A minibinder for bacterial cytochrome c

The target is a bacterial cytochrome c.

Target sequence: MYKKIMMLTLFGLATTAVLAHSGVKNEDVMKRMKLMSAMAENTKVLGQMNKQQIPFDADLASAALRKISELSTATPDAFKSEAMDPKSKASLSIWEEFDEFTEISNKLATDASTAAASISNIEDIRPALMKTVAGCKACHSKYRN

Starting binder: DEEAKKIAKEIAEEAGSDDPFLAEVAYQAIAYFGDKEAAEAYLNGEMSAEEALEKLEESFYEGMKEF

A model of the two together, with the target as the first chain:
Amino acid sequence: MYKKIMMLTLFGLATTAVLAHSGVKNEDVMKRMKLMSAMAENTKVLGQMNKQQIPFDADLASAALRKISELSTATPDAFKSEAMDPKSKASLSIWEEFDEFTEISNKLATDASTAAASISNIEDIRPALMKTVAGCKACHSKYRN
Amino acid sequence: DEEAKKIAKEIAEEAGSDDPFLAEVAYQAIAYFGDKEAAEAYLNGEMSAEEALEKLEESFYEGMKEF
Repeated sequence: MYKKIMMLTLFGLATTAVLAHSGVKNEDVMKRMKLMSAMAENTKVLGQMNKQQIPFDADLASAALRKISELSTATPDAFKSEAMDPKSKASLSIWEEFDEFTEISNKLATDASTAAASISNIEDIRPALMKTVAGCKACHSKYRN
Repeated sequence: DEEAKKIAKEIAEEAGSDDPFLAEVAYQAIAYFGDKEAAEAYLNGEMSAEEALEKLEESFYEGMKEF
């Protein structure tokens, strides 16, 4: 009885050990993942306004887009170290194509900044979101595992 | 990839959404983040399109954090 459970537990422990590393050990990788978390949180603010889950607020929407622009501008520097961690989904191709990776990040920064300057009513939210997620797609389709 | 786009569009349309943003983030969650649970539950009749769309948008935001 325990031998069958131990074999399944041992197999499950191996799986759990792969998943059990909750902390990112490399500080350069942690910096990159915190940057992406901040990006996600600011995009979600805009998404919540788009769905009217929170009231439209032009200043809040503009601030979220400016933060996305700042984070995207900082992305190439945060990735210049080729550090890797099992928790990161970043592909090694980032460093093989670092100039293109940088261009994608800078384009998103520009698009987010432009959108931030033009947000005045709820109808501006969806175009801003579409520009933002196009930038997400451009990077994640090529450089995320 | 083409299948992920087709499924995401179907979920959005059945949920009654005209919102291209919601369809796009559902697509990215399925295609690029590998978060297929809500899409599979919808296809198996275990989850409504409306619930699946909401879960896929949430998966999109969470998937961004893993980069």

None of these binders has been made or assayed, so every structure and every effect on binding is a prediction.

Trial 1. The binder's fourth helix takes three substitutions: glutamate 57 to arginine, tyrosine 61 to phenylalanine and glutamate 66 to arginine. Predicted affinity is far lower, and the starting design remains the incumbent. The glutamates formed salt bridges with the target's Lys51 and Arg144. Arg57 now brings a positive charge close to that lysine, and Arg66 only grazes its surroundings, while Phe61 keeps the tyrosine's contacts. The charge reversals are the likeliest cause.

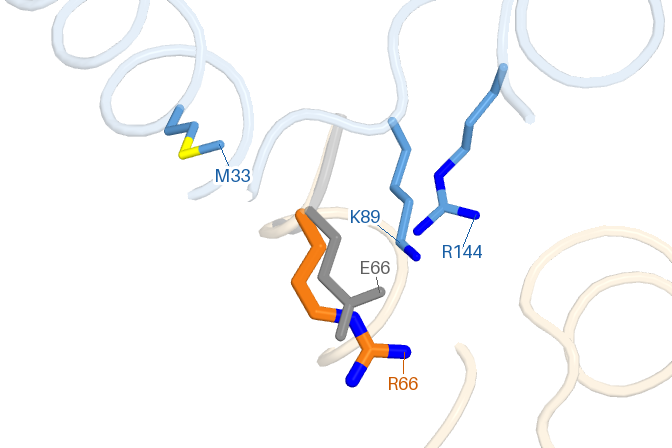
Glutamate 66 to arginine, with the old side chain in gray, the new one in orange and target residues Met33, Lys89 and Arg144 in blue. Here and below, any dashes link polar atoms that lie close in one sampled model; the discussion ignores those that don't recur across predictions.

Trial 2. Leucine 22 to histidine is combined with tyrosine 61 to proline, and the pair is predicted to be very harmful. Leu22 lay against the target's Lys51, and Tyr61 against its Thr43 and Lys44. The variant cannot be placed reliably, so its contacts are unknown. Proline lacks a backbone amide hydrogen and may disrupt the fourth helix.

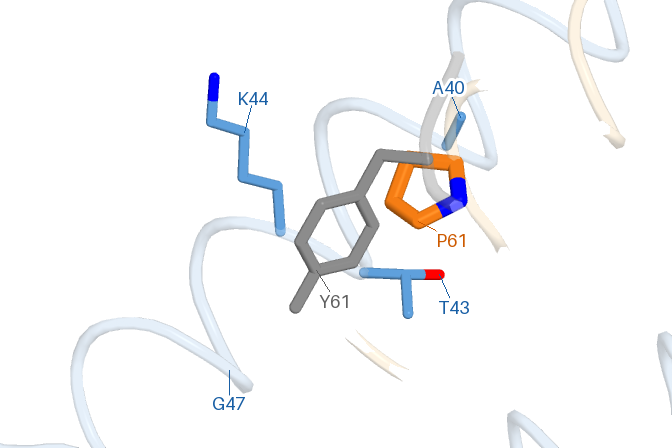
Tyrosine 61 to proline, with target residues Ala40, Thr43, Lys44 and Gly47.

Trial 3. With phenylalanine 21 to tyrosine, alanine 23 to leucine and alanine 39 to valine, the binder is predicted to bind more tightly and becomes the incumbent. Tyr21, in the second helix, keeps the ring's contacts with the target's Leu129 and Val133 and also reaches Met130. Fuller coverage of this nonpolar patch may help. Binder positions 23 and 39 make no lasting target contact before or after, but could contribute through the fold.

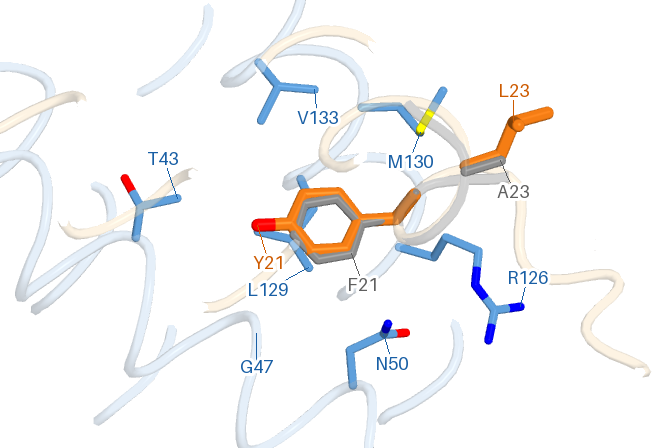
Phenylalanine 21 to tyrosine and alanine 23 to leucine, with target residues including Leu129, Met130 and Val133.

Trial 4. Valine 25 to aspartate, glutamine 28 to arginine and glutamate 66 to leucine give a much poorer predicted binder. No dependable binding mode emerges. In the incumbent, Val25 brushes the target's Val133, Gln28 lies against its Lys137, and Glu66 pairs with its Arg144. The substitutions could put an acid beside a nonpolar residue and a base beside a lysine, and they remove a salt bridge.

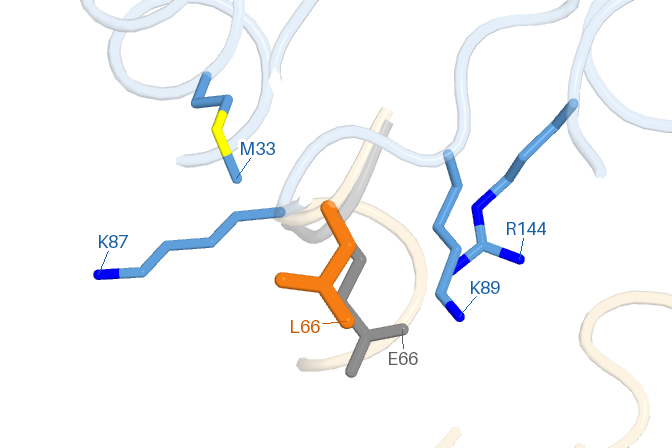
Glutamate 66 to leucine, with target residues Met33, Lys87, Lys89 and Arg144.

Trial 5. Tyrosine 27 to aspartate, tyrosine 32 to tryptophan and methionine 64 to phenylalanine together lower predicted affinity. Asp27 loses the tyrosine's contact with the target's Lys137, whereas Trp32 keeps the same partners. Phe64 adds target residues Met36 and Cys136 to the methionine's contacts, but the binder's Lys65 comes away from Ala40 on the target. The wider reach of the ring does not yield a net gain.

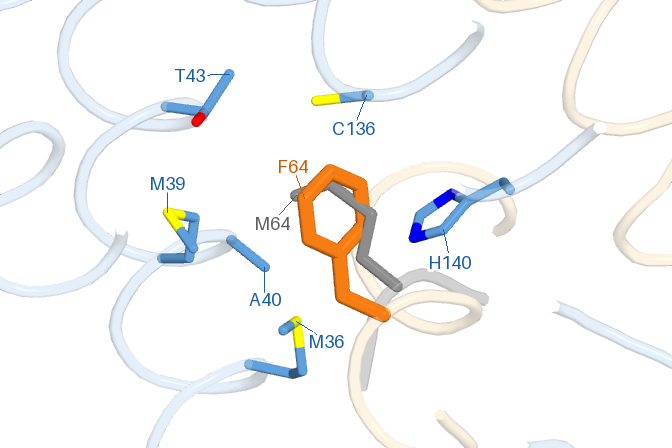
Methionine 64 to phenylalanine, with target residues including Met36, Met39, Ala40 and Cys136.

Trial 6. The substitutions glutamate 10 to lysine and glutamate 66 to tryptophan are predicted to be helpful, and both are carried forward. Trp66 gives up the salt bridge to the target's Arg144 but hydrogen-bonds to it through the backbone, and settles against target residues His21, Met33 and Lys87. The backbone bond to the target's Lys89 passes to the binder's Phe67. The broad indole ring plausibly makes up for the lost charge pair, although Lys10, with no steady target contact, may act indirectly.

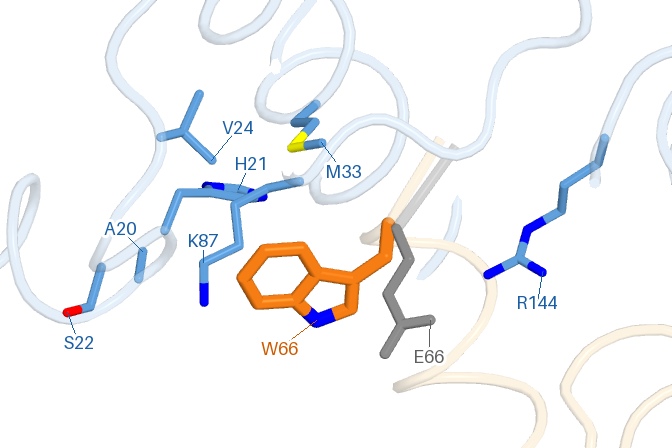
Glutamate 66 to tryptophan, with target residues including His21, Met33, Lys87 and Arg144.

Trial 7. After leucine 22 to lysine, phenylalanine 33 to threonine and glutamate 57 to serine, the design is predicted to bind more weakly. Ser57 cannot form the salt bridge to the target's Lys51, which now has the binder's Lys22 against it. Thr33 scarcely reaches the target's Arg144, where the phenylalanine covered both that residue and His140. Either the less favorable charges or the missing ring could account for the decline.

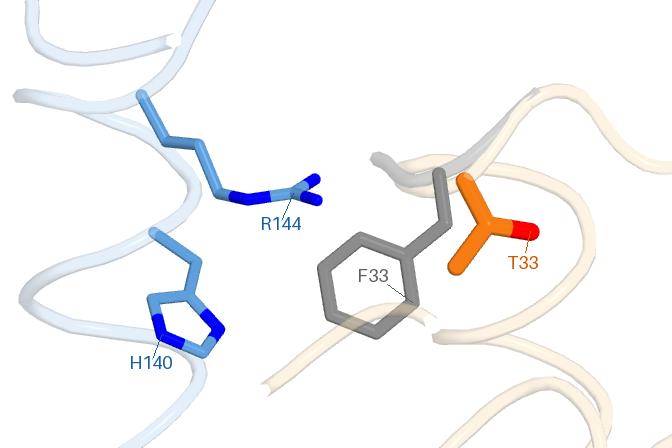
Phenylalanine 33 to threonine, with target residues His140 and Arg144.

Trial 8. Phenylalanine 60 to leucine, tyrosine 61 to asparagine and phenylalanine 67 to isoleucine are predicted to be severely harmful, leaving the binding mode uncertain. In the incumbent, Phe60 rests on the target's Val133, and Tyr61 on its Thr43 and Lys44. The terminal Phe67 occupies a pocket lined by target residues Met36, Phe79, Ala90, Ile94, His140 and Tyr143. Removing all these rings probably sacrifices too much packing.

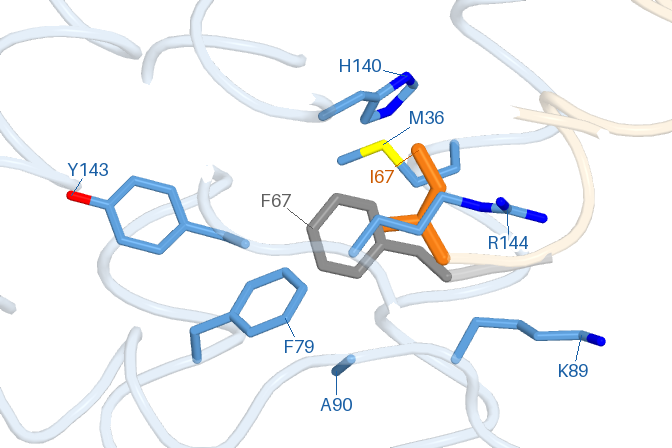
Phenylalanine 67 to isoleucine, with target residues including Met36, Phe79, His140 and Tyr143.

Trial 9. The binder receives proline 20 to isoleucine, tyrosine 21 to histidine and phenylalanine 60 to tyrosine. Its predicted affinity is much lower. Ile20 loses the target's Arg126, and His21 retains Leu129 but not Met130 or Val133, suggesting that the smaller, more polar ring suits this patch poorly. Tyr60 still meets the target's Val133. Further along the second helix, the binder's Tyr27 and Gln28 also lose interactions.

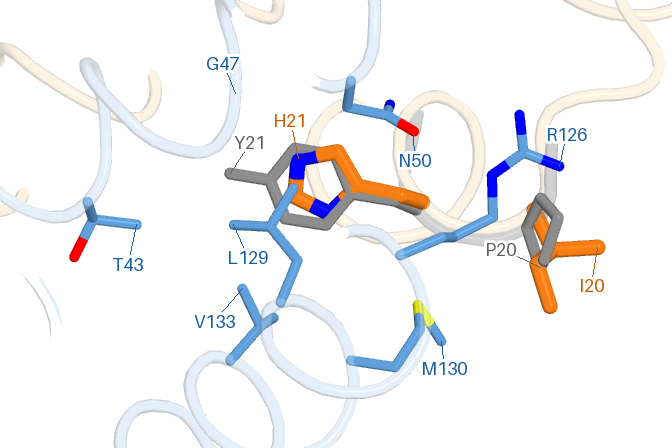
Tyrosine 21 to histidine and proline 20 to isoleucine, with target residues including Arg126, Leu129, Met130 and Val133.

Trial 10. Serine 17 to threonine, aspartate 19 to asparagine and tyrosine 21 to phenylalanine make a poorer predicted binder. In the loop before the second helix, Asn19 preserves a hydrogen bond to the target's Asn50 but, being neutral, forfeits the salt bridge to its Arg126. Phe21 exchanges the target's Met130 for Gly47. Neither residue at binder position 17 engages the target consistently.

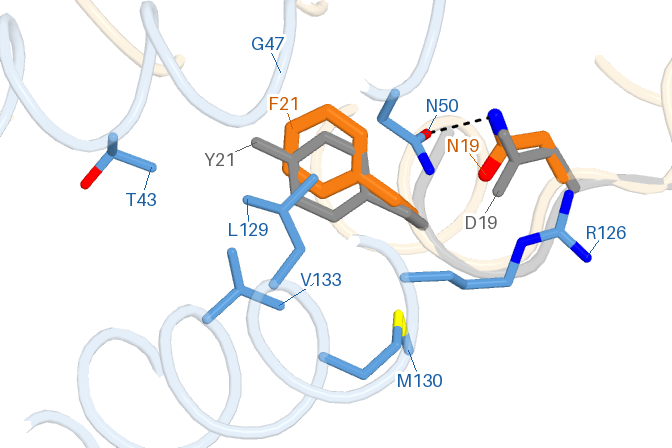
Tyrosine 21 to phenylalanine and aspartate 19 to asparagine, with target residues including Gly47, Asn50, Arg126 and Met130.

Trial 11. Aspartate 19 to asparagine and tyrosine 21 to phenylalanine are tried with Ser17 left in place, and the design is predicted to bind more weakly than the incumbent. The same contacts with the target's Arg126 and Met130 disappear, and backbone bonds shift at the binder's C-terminus. The previous decline therefore did not require Thr17. The salt bridge is a reasonable suspect, but the two substitutions remain unseparated.

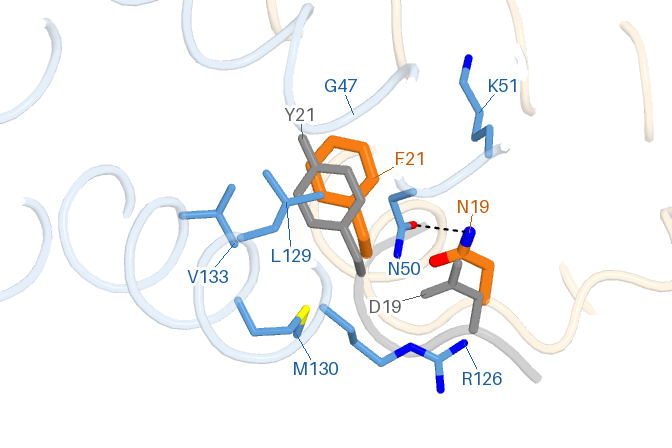
Tyrosine 21 to phenylalanine and aspartate 19 to asparagine, with target residues including Asn50, Arg126, Leu129 and Val133.

Trial 12. Tyrosine 61 to isoleucine, methionine 64 to isoleucine and phenylalanine 67 to tyrosine are predicted to be harmful. Ile61 keeps its predecessor's partners and adds the target's Ala40, while Ile64 trades the target's Met39 for His140. Tyr67 holds its backbone bonds but no longer touches Ile94 or Tyr143 in the target's pocket. Its hydroxyl may be awkward to accommodate in that largely nonpolar space.

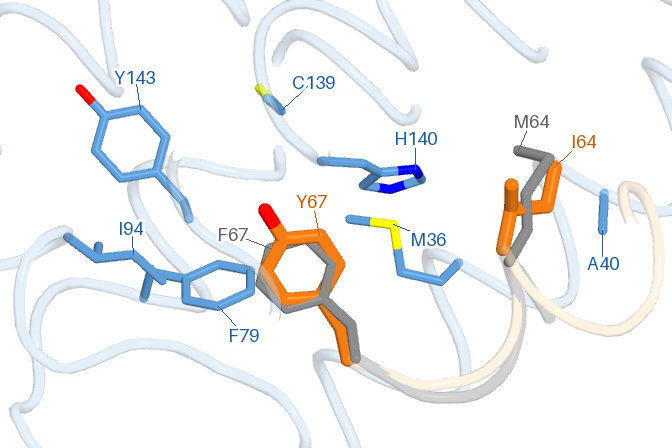
Phenylalanine 67 to tyrosine and methionine 64 to isoleucine, with target residues including Met36, Phe79, Ile94 and Tyr143.

Trial 13. With glutamine 28 to tyrosine, phenylalanine 60 to methionine and glycine 63 to tyrosine, predicted affinity is far lower. Tyr28 replaces a hydrogen bond to the backbone of the target's Val133 with packing, Met60 stays on that valine, and Tyr63 gains contacts with the target's Arg144. Meanwhile the binder's Pro20, Tyr27 and Tyr32 all lose interactions. The added bulk may displace the second helix, though the local contacts do not explain so large a drop.

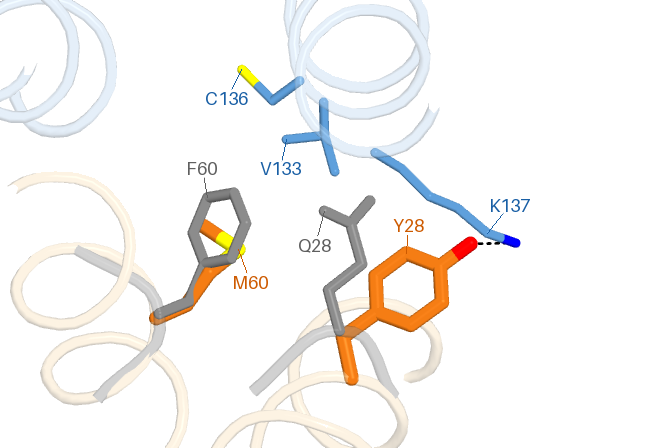
Glutamine 28 to tyrosine and phenylalanine 60 to methionine, with target residues Val133, Cys136 and Lys137.

Trial 14. Glutamate 58 to lysine, tryptophan 66 to leucine and phenylalanine 67 to isoleucine produce a poorer predicted binder. Lys58 abandons a salt bridge to the target's Lys44. Leu66 keeps a backbone bond to the target's Arg144 but none of the indole's packing. Ile67 reaches only Met36 and Phe79 in the target's pocket and loses its backbone bonds to the adjoining loop. Each loss could contribute.

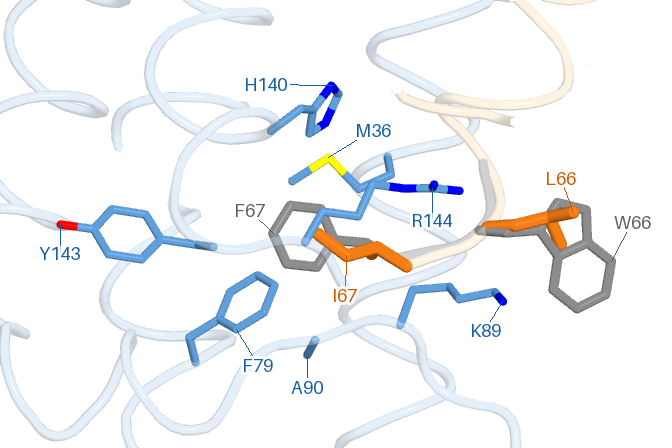
Phenylalanine 67 to isoleucine and tryptophan 66 to leucine, with target residues including Met36, Phe79, Lys89 and Arg144.

Trial 15. Lysine 5 to glutamate, glutamine 28 to methionine and tryptophan 66 to glutamate raise predicted affinity, and this design becomes the incumbent. Met28 gives up the hydrogen bond to the target's Val133 and lies against its Cys136 and Lys137, while the binder's Glu24 gains contact with Val133 and Lys137. Glu66 trades the indole's packing for the original salt bridge to the target's Arg144 and backbone bond to its Lys89. Glu5 has no steady target contact. The gain cannot be assigned to one substitution, but position 66 appears to accept either an acid or a large ring.

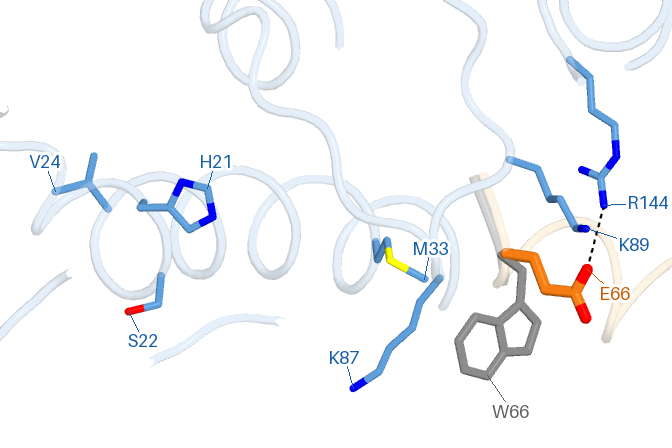
Tryptophan 66 to glutamate, with target residues including His21, Met33, Lys89 and Arg144.

Trial 16. Tyrosine 61 to phenylalanine, methionine 64 to tryptophan and phenylalanine 67 to glutamate give a design predicted to bind far more weakly. Phe61 adds the target's Ala40, and Trp64 spreads onto its Met36, Thr43 and His140. Glu67, however, touches only the target's Met33 and Met36, leaving most of the pocket unattended. Burying a carboxylate there would be costly, which probably explains much of the loss.

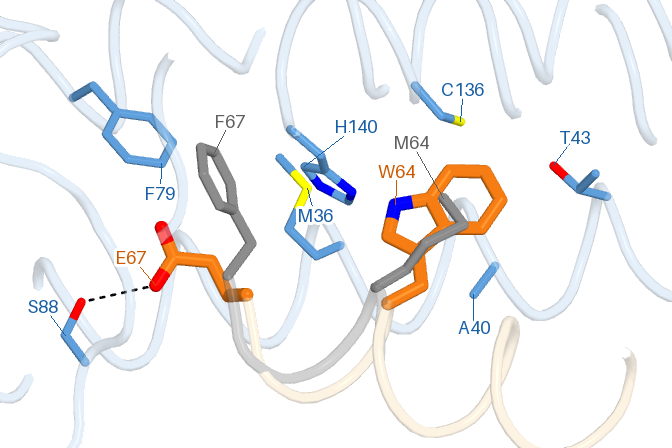
Phenylalanine 67 to glutamate and methionine 64 to tryptophan, with target residues including Met36, Thr43, Phe79 and His140.

Trial 17. Proline 20 to serine and phenylalanine 33 to tyrosine are predicted to be harmful, so the incumbent stands. Tyr33 keeps the ring's packing and adds a hydrogen bond to the target's His140. Ser20 loses the target's Arg126, as isoleucine did, and the binder's Glu24 and Phe60 also shed contacts. Proline may help by fixing the start of the second helix.

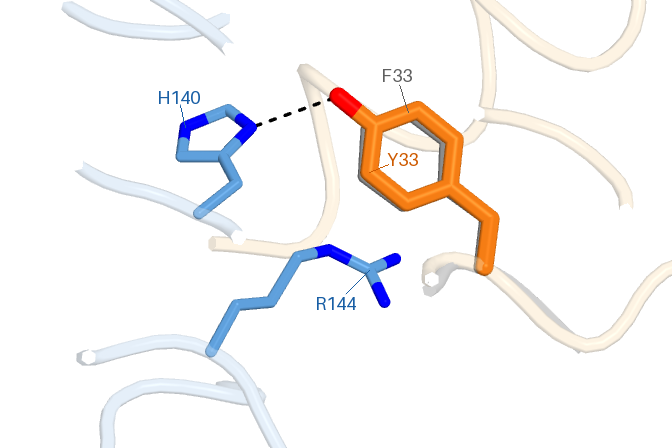
Phenylalanine 33 to tyrosine, with target residues His140 and Arg144.

The best design is that of trial 15, with a confidently modelled interface and a predicted affinity far above that of the start. It carries Glu5, Lys10, Tyr21, Leu23, Met28 and Val39, with position 66 restored to glutamate.

Final binder: DEEAEKIAKKIAEEAGSDDPYLLEVAYMAIAYFGDKEAVEAYLNGEMSAEEALEKLEESFYEGMKEF

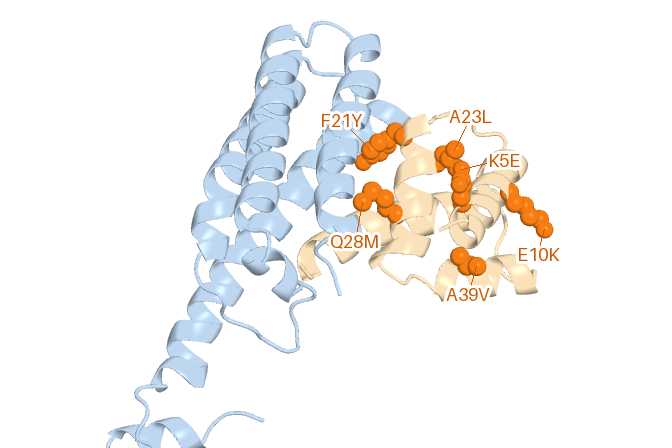
The final complex, with the target in pale blue, the binder in pale orange and side chains that differ from the start as orange spheres.

Because substitutions were made in groups, the preferences at single positions are inferences. The predictions favor a terminal Phe67 in the pocket around the target's Met36, Phe79 and Ile94, with Phe60, Tyr61 and Met64 packing alongside it from the fourth helix. On the second helix they favor Pro20 and Tyr21 over the target's Arg126, Leu129, Met130 and Val133, a flexible nonpolar Met28 at its Cys136 and Lys137, and aromatic rings at positions 32 and 33 near its Arg144.

Around this core, they favor acids facing the target's basic residues: Asp19 with Arg126, Glu24 with Lys137, Glu57 with Lys51, Glu58 with Lys44 and Glu66 with Arg144, where tryptophan is an alternative. The binder's Lys65 pairs with the target's Glu41. The predictions argue against positive charges opposite the basic residues, against an aliphatic, hydroxylated or charged replacement for Phe67, and against proline within the fourth helix. Extra bulk at positions 63 and 64 adds contacts, but appears only in poorer predicted binders.